# Substitutions in a nanobody designed against GrpE

Target, GrpE protein from Eubacteriales (possibly a single domain): MNLIGKWKVKELPVYPEPGKMIFVAVEDFPKYITDEDLLNDYMQQASFIYEFCEDGTVETMMPIPEEMMEKAKEQGAKIKGNYGVIDTTVWKEEDGKIFYDTKINGTVMDEPVSSFAEIKEAEDGTIRFNAGFTVLERV

Starting nanobody, numbered sequentially along the chain like the target: QVQLQESGGGLVQAGGSLRLSCAASGSTFFIKVMGWYRQAPGKQRELVAVIIRGSTKYADSVKGRFTISRDNAKNTVYLQMDSLRPEDTAVYYCNARPPVNPFLSYWGQGTQVTVSS

Modelled complex:
């Protein structure tokens, strides 16, 4: 399994009623999300690109509108073309499996647990990221 | 990246007031949700107040005593804490995130608030 390269959002979780979660493809968001502000929030999240880099990093990148590019640079954003890197984590290979750092720190019975989660590629070529809450497909 | 810096904590007598500040720096243009959480010794971190697009939500234990506000020009969120009680003693943490993905969250290092009786 080779994860190197760019991944785009295929699906995000939508909550049509309390206690119910469904994964919805980006093109279908308007069918499930009627509030305009919430829809814009979902579209922003869906515009992110996740890049697995050979140096062991995973970069979350957001498209930067042309009118915001100078401000993003002033705020110290790392720029890659029309994208700004908004988050970085790491991935590693151990025992033939690939893991990434979720940055979620916790304990079980007062013992710390690893923040790393395994990445598995599904039969359709998708992967789960952000603790399983983001479905990604290859760019 | 986003960095959050809290300030304004300290020691105060019961019934007193404190104003906490949290300045966000770095790549903040995607941050729409900001808030305050607190953690007392031996307890889990709990929500105190959150603000998005001017809309606010408070924990029941602080309603009417605490006020969250935000200065978008300074990328700074405030927590005005009035009528403080000893049970408000905790480390207060600033949080910033986009609205849809809570796992892309940024936390400050925290500021101690101690309310003496």

All structures and binding effects described here were computed, not measured.

## Step 1: G26K + F29W + L104V + Y106W

The starting nanobody was the first template, the design on which substitutions were made and against which they were judged. In its CDR1, G26 grazed target Q75 and F29 rested against target M62 and I64. In CDR3, L104 lay against target D87 and Y106 hydrogen-bonded to the backbone of target I86.

For predicted binding to the target, this combination was harmful. The variant could not be placed reliably on GrpE, so its contacts were unknown and no single substitution could be blamed. The template was kept.

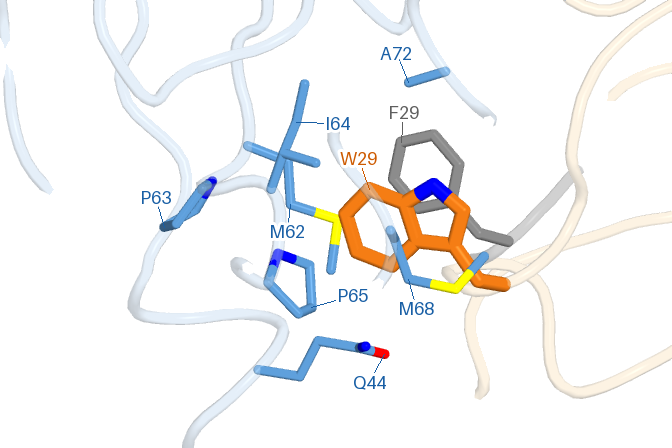
F29W near target M62, I64 and M68, with the old side chain in gray, the new one in orange and target residues in blue. Dashes in these pictures mark polar contacts in a single prediction; the text goes by what most predictions agree on, which may be fewer bonds.

## Step 2: R53K

Binder R53, in CDR2, lay against D37 and formed a salt bridge with D41, both on a target helix. The modelling suggested that R53K may render the binder less potent than the template, and it was not kept.

No dependable bound arrangement emerged. Lysine preserves the positive charge, so the position probably needed arginine's longer reach or its flat guanidinium group, which can engage neighboring carboxylates together.

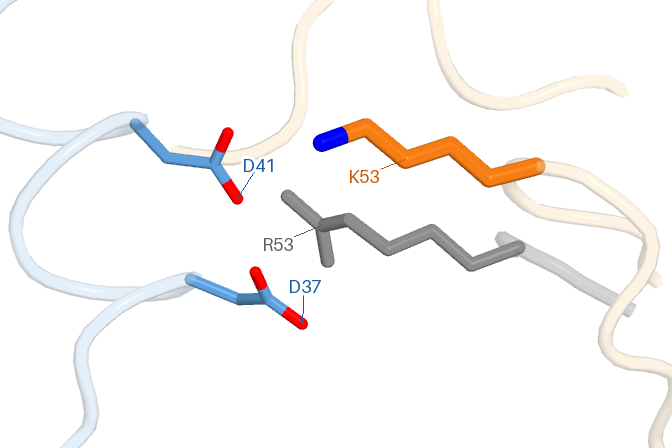
R53K beside target D37 and D41.

## Step 3: F30V

Binder F30, in CDR1, nestled against M62 and I86 on the target's strands. With F30V, predicted binding suffered greatly, and the template stayed.

The variant's position on the target was uncertain. Valine is hydrophobic but short, and probably could not cover the greasy surface that the ring had buried.

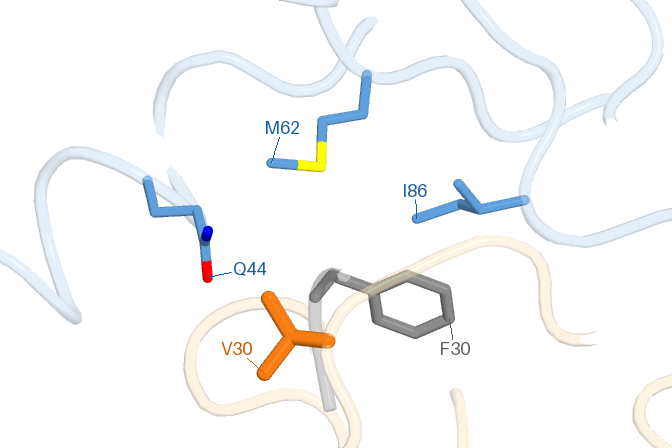
F30V laid onto the template's pose, with target Q44, M62 and I86.

## Step 4: N101D

Binder N101, in CDR3, only brushed target Q45, Y50 and N130. With N101D applied, binding was expected to persist essentially unchanged, so the template was retained.

D101 accepted a hydrogen bond from target N130. Aspartate is nearly the same shape as asparagine, and the cost of drawing its charge out of water may have offset the new bond.

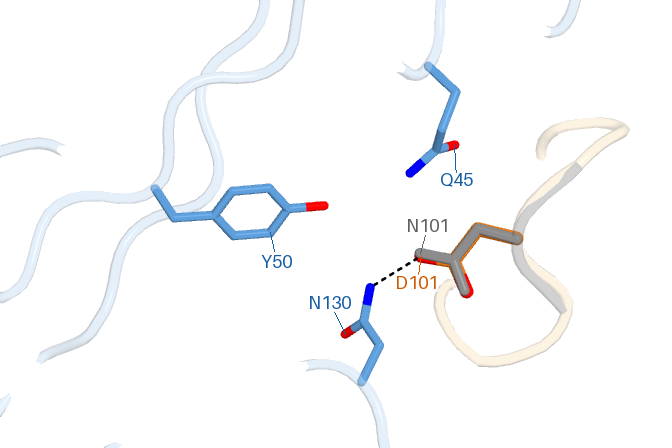
N101D among target Q45, Y50 and N130.

## Step 5: K32P

Binder K32, in CDR1, shared target D41 with R53, forming its own salt bridge. In silico, the K32P variant's affinity declined sharply relative to the template, and it was dropped.

No trustworthy complex was obtained. Proline removes the charge and also constrains the backbone, so either the missing salt bridge or a distorted CDR1 could have been responsible.

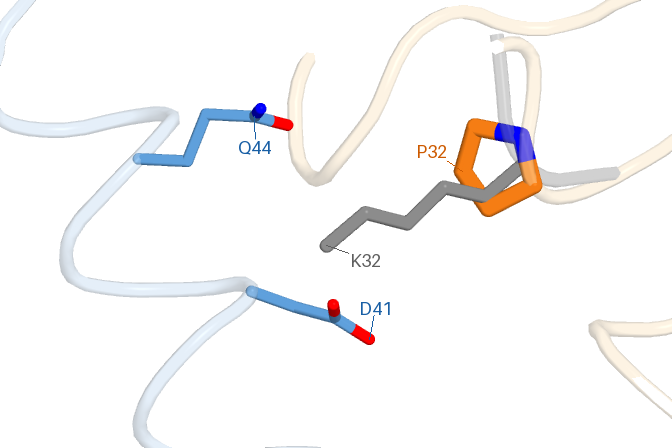
K32P laid onto the template's pose, near target D41 and Q44.

## Step 6: Y106L

Binder Y106 hydrogen-bonded from CDR3 to the backbone of target I86. In the Y106L variant, the predicted bond with the target was weaker than in the template, which remained in place.

Where the variant would sit was unclear. Leucine has neither the ring nor the hydroxyl of tyrosine, and probably left this target strand without a useful polar partner.

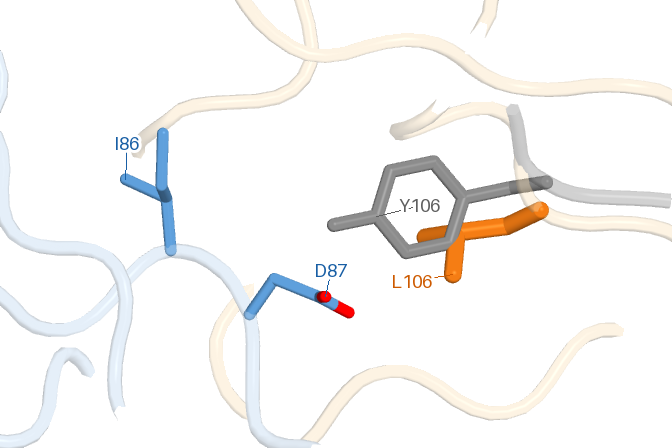
Y106L next to target I86 and D87.

## Step 7: G54E

Binder G54, in CDR2, had no lasting contact with the target. For computed binding, G54E was detrimental, and it was not adopted.

The variant had no reliable placement, and contacts did not explain the loss. Glycine may have permitted a tight turn beside binder R53, or the added negative charge may have been unwelcome near an acidic target helix.

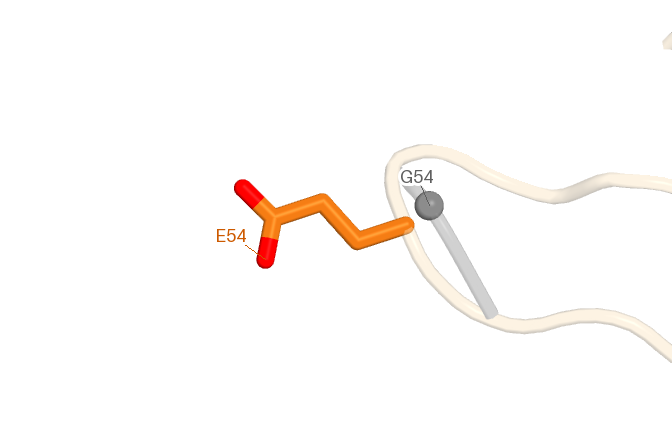
G54E laid onto the template's pose, with no target residue close enough to be drawn.

## Step 8: F103K

The ring of binder F103, in CDR3, sat against target I104, N130, A131 and F133. By the prediction, F103K may leave the binder far less potent than the template, so it was discarded.

The variant found no convincing position on GrpE. This patch is largely nonpolar, and a flexible, charged lysine would probably both fill it poorly and lose favorable contact with water.

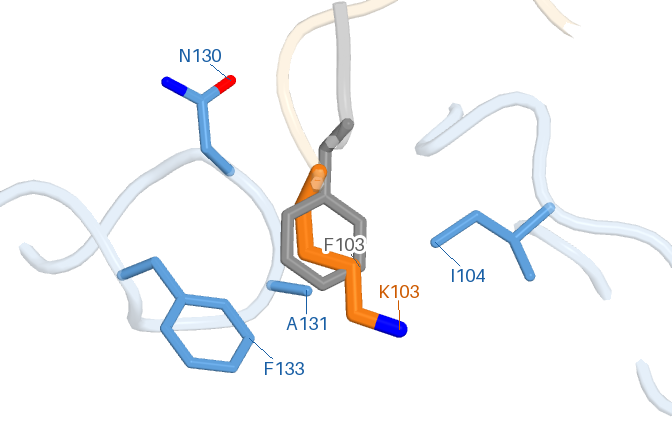
F103K with target I104, N130, A131 and F133.

## Step 9: S27N + F30W + K32F + V100M

In the binder's CDR1, S27 skimmed target Q75 and A77, F30 covered target M62 and I86, and K32 paired with target D41. In CDR3, V100 fitted against target D41, Y42 and Q45. With these substitutions together, modelled binding suffered badly, and the template was unchanged.

The complex was too uncertain to yield contacts. K32F removed a salt bridge, while the larger residues at binder positions 30 and 100 may have crowded their sites, but these effects could not be separated.

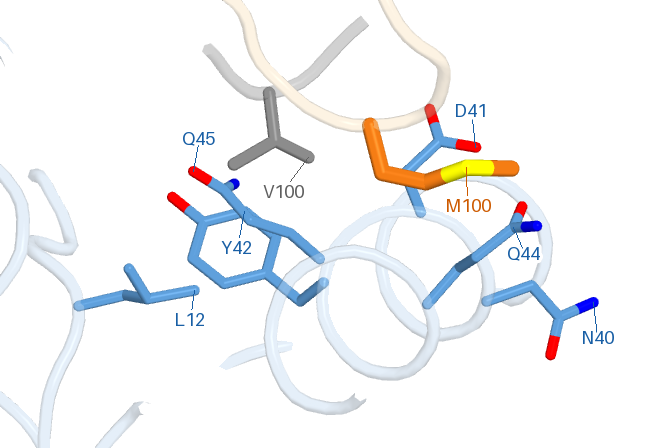
V100M near target L12, D41, Y42 and Q45.

## Step 10: F30G + K32R + R53Y + V100P

Binder F30 lay on the target's M62 and I86, while binder K32, R53 and V100 converged on target D41 and its helix. When this set was applied, contact with the target was predicted to weaken greatly, and the template was kept.

No bound arrangement could be trusted. Losing the ring at binder position 30 and the arginine at 53 echoed steps 3 and 2, and might have been enough. The conservative K32R could not be judged in such company.

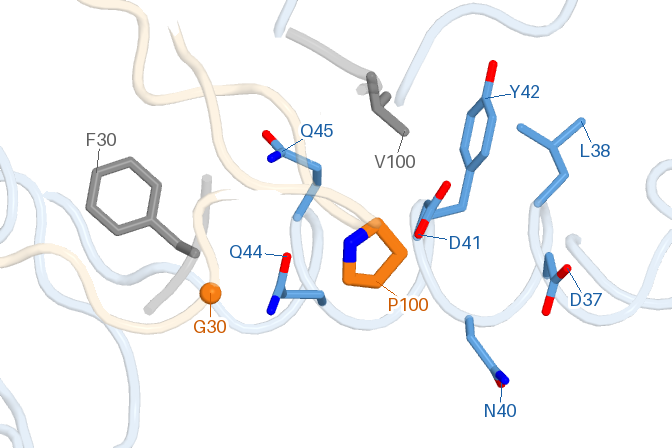
V100P and F30G laid onto the template's pose, with target residues including D41, Y42, Q44 and Q45.

## Step 11: F29L

Binder F29 leaned against target M62 and the adjacent loop residue I64. In silico, the F29L variant's affinity improved over the template, and it became the new template.

L29 kept the contact with M62 but not I64. Binder F30 moved off M62, and binder Y106 gained a hydrogen bond to target D87. The smaller hydrophobic side chain may have let the nanobody settle more comfortably, with effects reaching CDR3.

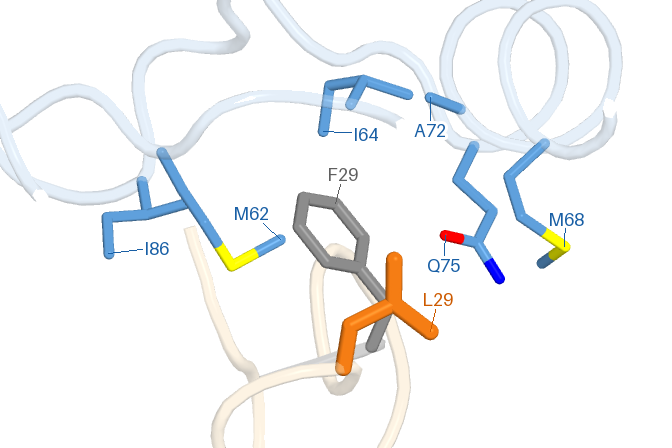
F29L among target M62, I64, M68 and I86.

## Step 12: L29T + R53K + L104M + Y106F

Binder L29 touched target M62, and binder R53 now formed salt bridges with target D37 and D41. Binder L104 lay against target D87, while Y106 hydrogen-bonded to D87 and the target's I86 backbone. In this variant, the computed bond with the target was weaker than in the template, so F29L alone went forward.

T29 merely grazed target Q44 and M62, and K53 only brushed D37. M104 met target F48, and F106 rested on D87 without hydrogen bonding. Binder Q1 gained hydrogen bonds to target V85 and T88, and binder V2 to I86. These apparently did not repay the lost salt bridges and tyrosine bonds, though no substitution was isolated here.

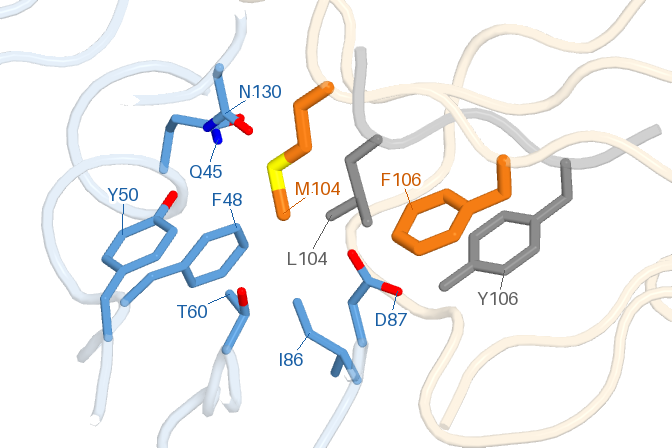
L104M and Y106F near target F48, I86 and D87.

## Step 13: P98A

Binder P98, in CDR3, pressed against target Q45. For predicted binding, P98A was beneficial, and it joined F29L in the template.

A98 made only slight contact with Q45, but binder L104 gained contact with target F48. Removing the proline ring may have given CDR3 room or freedom to bury that leucine against an aromatic surface.

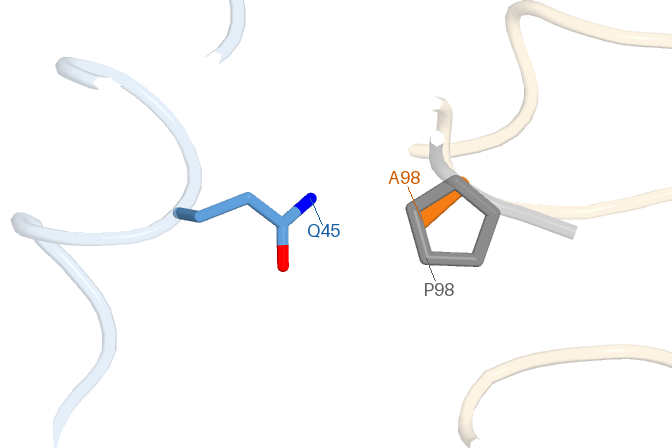
P98A beside target Q45.

## Step 14: I52Y

Binder I52, in CDR2, only just reached target D41. The calculations suggested that I52Y may render the binder less potent than the template, and it was set aside.

Y52 hydrogen-bonded to D41, but binder T28 lost its hydrogen bond to target Q75. Accommodating the larger ring in this template may have cost CDR1 more than CDR2 gained.

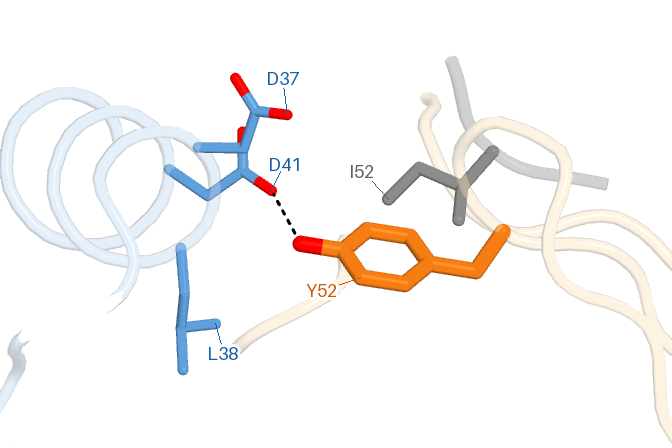
I52Y near target D37, L38 and D41.

## Step 15: N101Y

Binder N101 now lay against target Q45. With N101Y, predicted binding suffered, and the template was retained.

Y101 found no steady partner, and binder V100 lost contact with target D41. Elsewhere in the binder, K32 gained a hydrogen bond to target Q44, the V100 backbone bonded to target Q45, and P102 met target F133. The loop apparently rearranged without finding a place for the new ring.

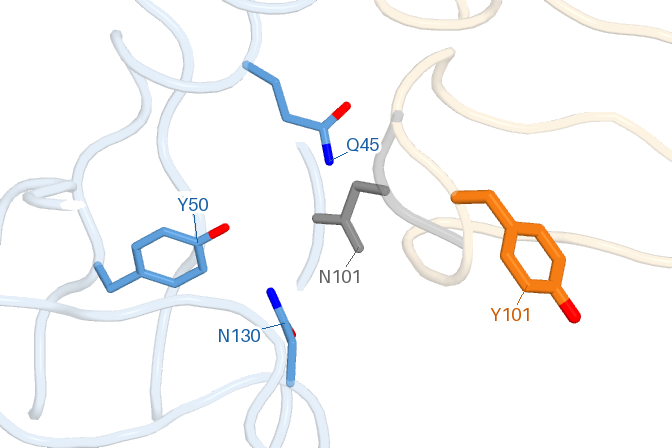
N101Y with target Q45, Y50 and N130.

## Step 16: I52Y + P99A + N101Y + F103Y

Binder I52 grazed target D41, P99 rested on that same aspartate, and N101 lay against target Q45. Binder F103 occupied the target patch of I104, N130, A131 and F133. When all four substitutions were applied, contact with the target was expected to strengthen, and this variant became the template.

Y52 lay against target L38 and D41 and hydrogen-bonded to D41. A99 stayed on D41 and made a backbone hydrogen bond to target Q45. Y101 now rested against target Y15, with a backbone hydrogen bond to it, while Y103 kept the phenylalanine's contacts. Binder K32 added contact with D41 and a hydrogen bond to target Q44, and binder V100 exchanged D41 for target L12.

I52Y and N101Y had each lowered predicted binding alone, so context mattered. Unlike proline, alanine has a backbone NH and allows more movement, which may have helped CDR3 seat Y101. However, neither P99A nor F103Y was tested separately.

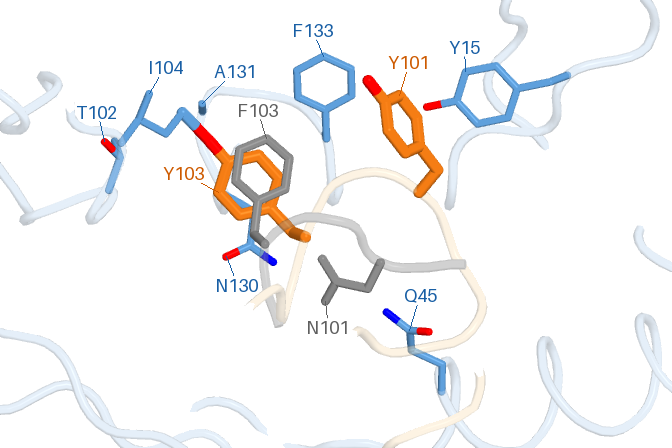
F103Y and N101Y with target Y15, I104, N130, A131 and F133.

## Step 17: L29F + A99P + V100F + Y103F

Binder L29 touched target M62 and M68, and binder A99 lay on target D41. Binder V100 fitted among target L12, P13, Y42 and Q45, and both A99 and V100 made backbone hydrogen bonds to Q45. Binder Y103 filled the patch around target F133. In silico, this variant's affinity fell far below that of the template, which was kept.

The nanobody shifted on the target. F29 spread across target I64, M68, K71, A72 and Q75, and CDR1 exchanged several other contacts. In CDR3, P99 only brushed target F48 and M62, F100 moved to target D41 and Q44, and F103 retained only N130. Bulk at binder position 100 and a stiffer backbone at 99 may together have dislodged the loop, a loss that the broader CDR1 contact apparently could not offset.

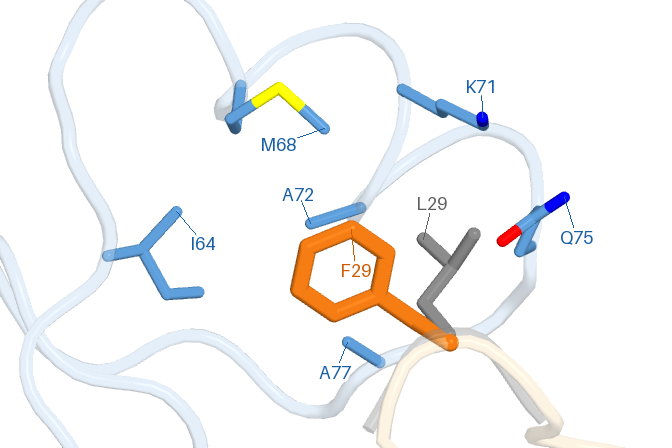
L29F with the old binder laid onto the new pose, near target I64, M68, K71, A72 and Q75.

## The best design and what GrpE asks of a binder

The best design came from step 16 and carried F29L + I52Y + P98A + P99A + N101Y + F103Y. Its predicted binding was far better than that of the starting nanobody, and its interface was modelled with confidence.

Final nanobody: QVQLQESGGGLVQAGGSLRLSCAASGSTLFIKVMGWYRQAPGKQRELVAVIYRGSTKYADSVKGRFTISRDNAKNTVYLQMDSLRPEDTAVYYCNARAAVYPYLSYWGQGTQVTVSS

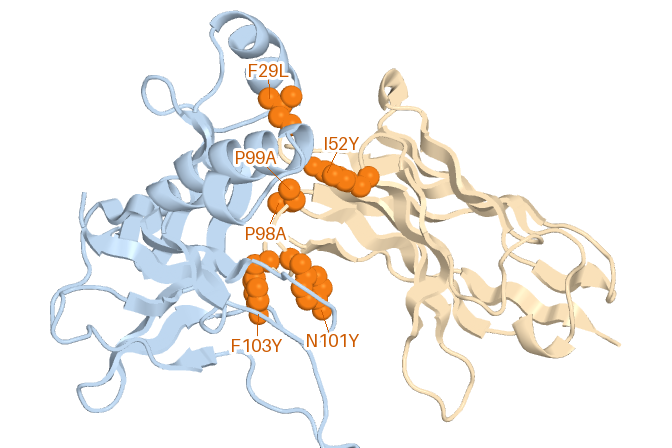
The whole final complex, with the target in pale blue, the binder in pale orange and side chains that differ from the start as orange spheres.

The predictions favored positive charge facing the target's acidic helix, with binder K32 paired to D41 and binder R53 to D37 and D41. They also favored hydrophobic cover from CDR1, using leucine at 29 against target M62 and M68 and phenylalanine at 30 against target F48 and I86.

In CDR3, they favored an aromatic ring at 103 for the target's I104 and F133 patch, and tyrosine at 106 to hydrogen-bond with target D87. The best design also kept a compact valine at 100 and a leucine at 104, though these were only varied in combinations. Alanine was preferred to proline at 98. Tyrosines at binder positions 52 and 101, reaching target D41 and Y15, were favored only when introduced together with A99 and Y103.

The predictions argued against shrinking binder F30, putting proline at 32, replacing R53 even with lysine, putting glutamate at 54, burying lysine at 103 or trading Y106 for leucine. They also disfavored adding a large ring at 52 or 101 on its own.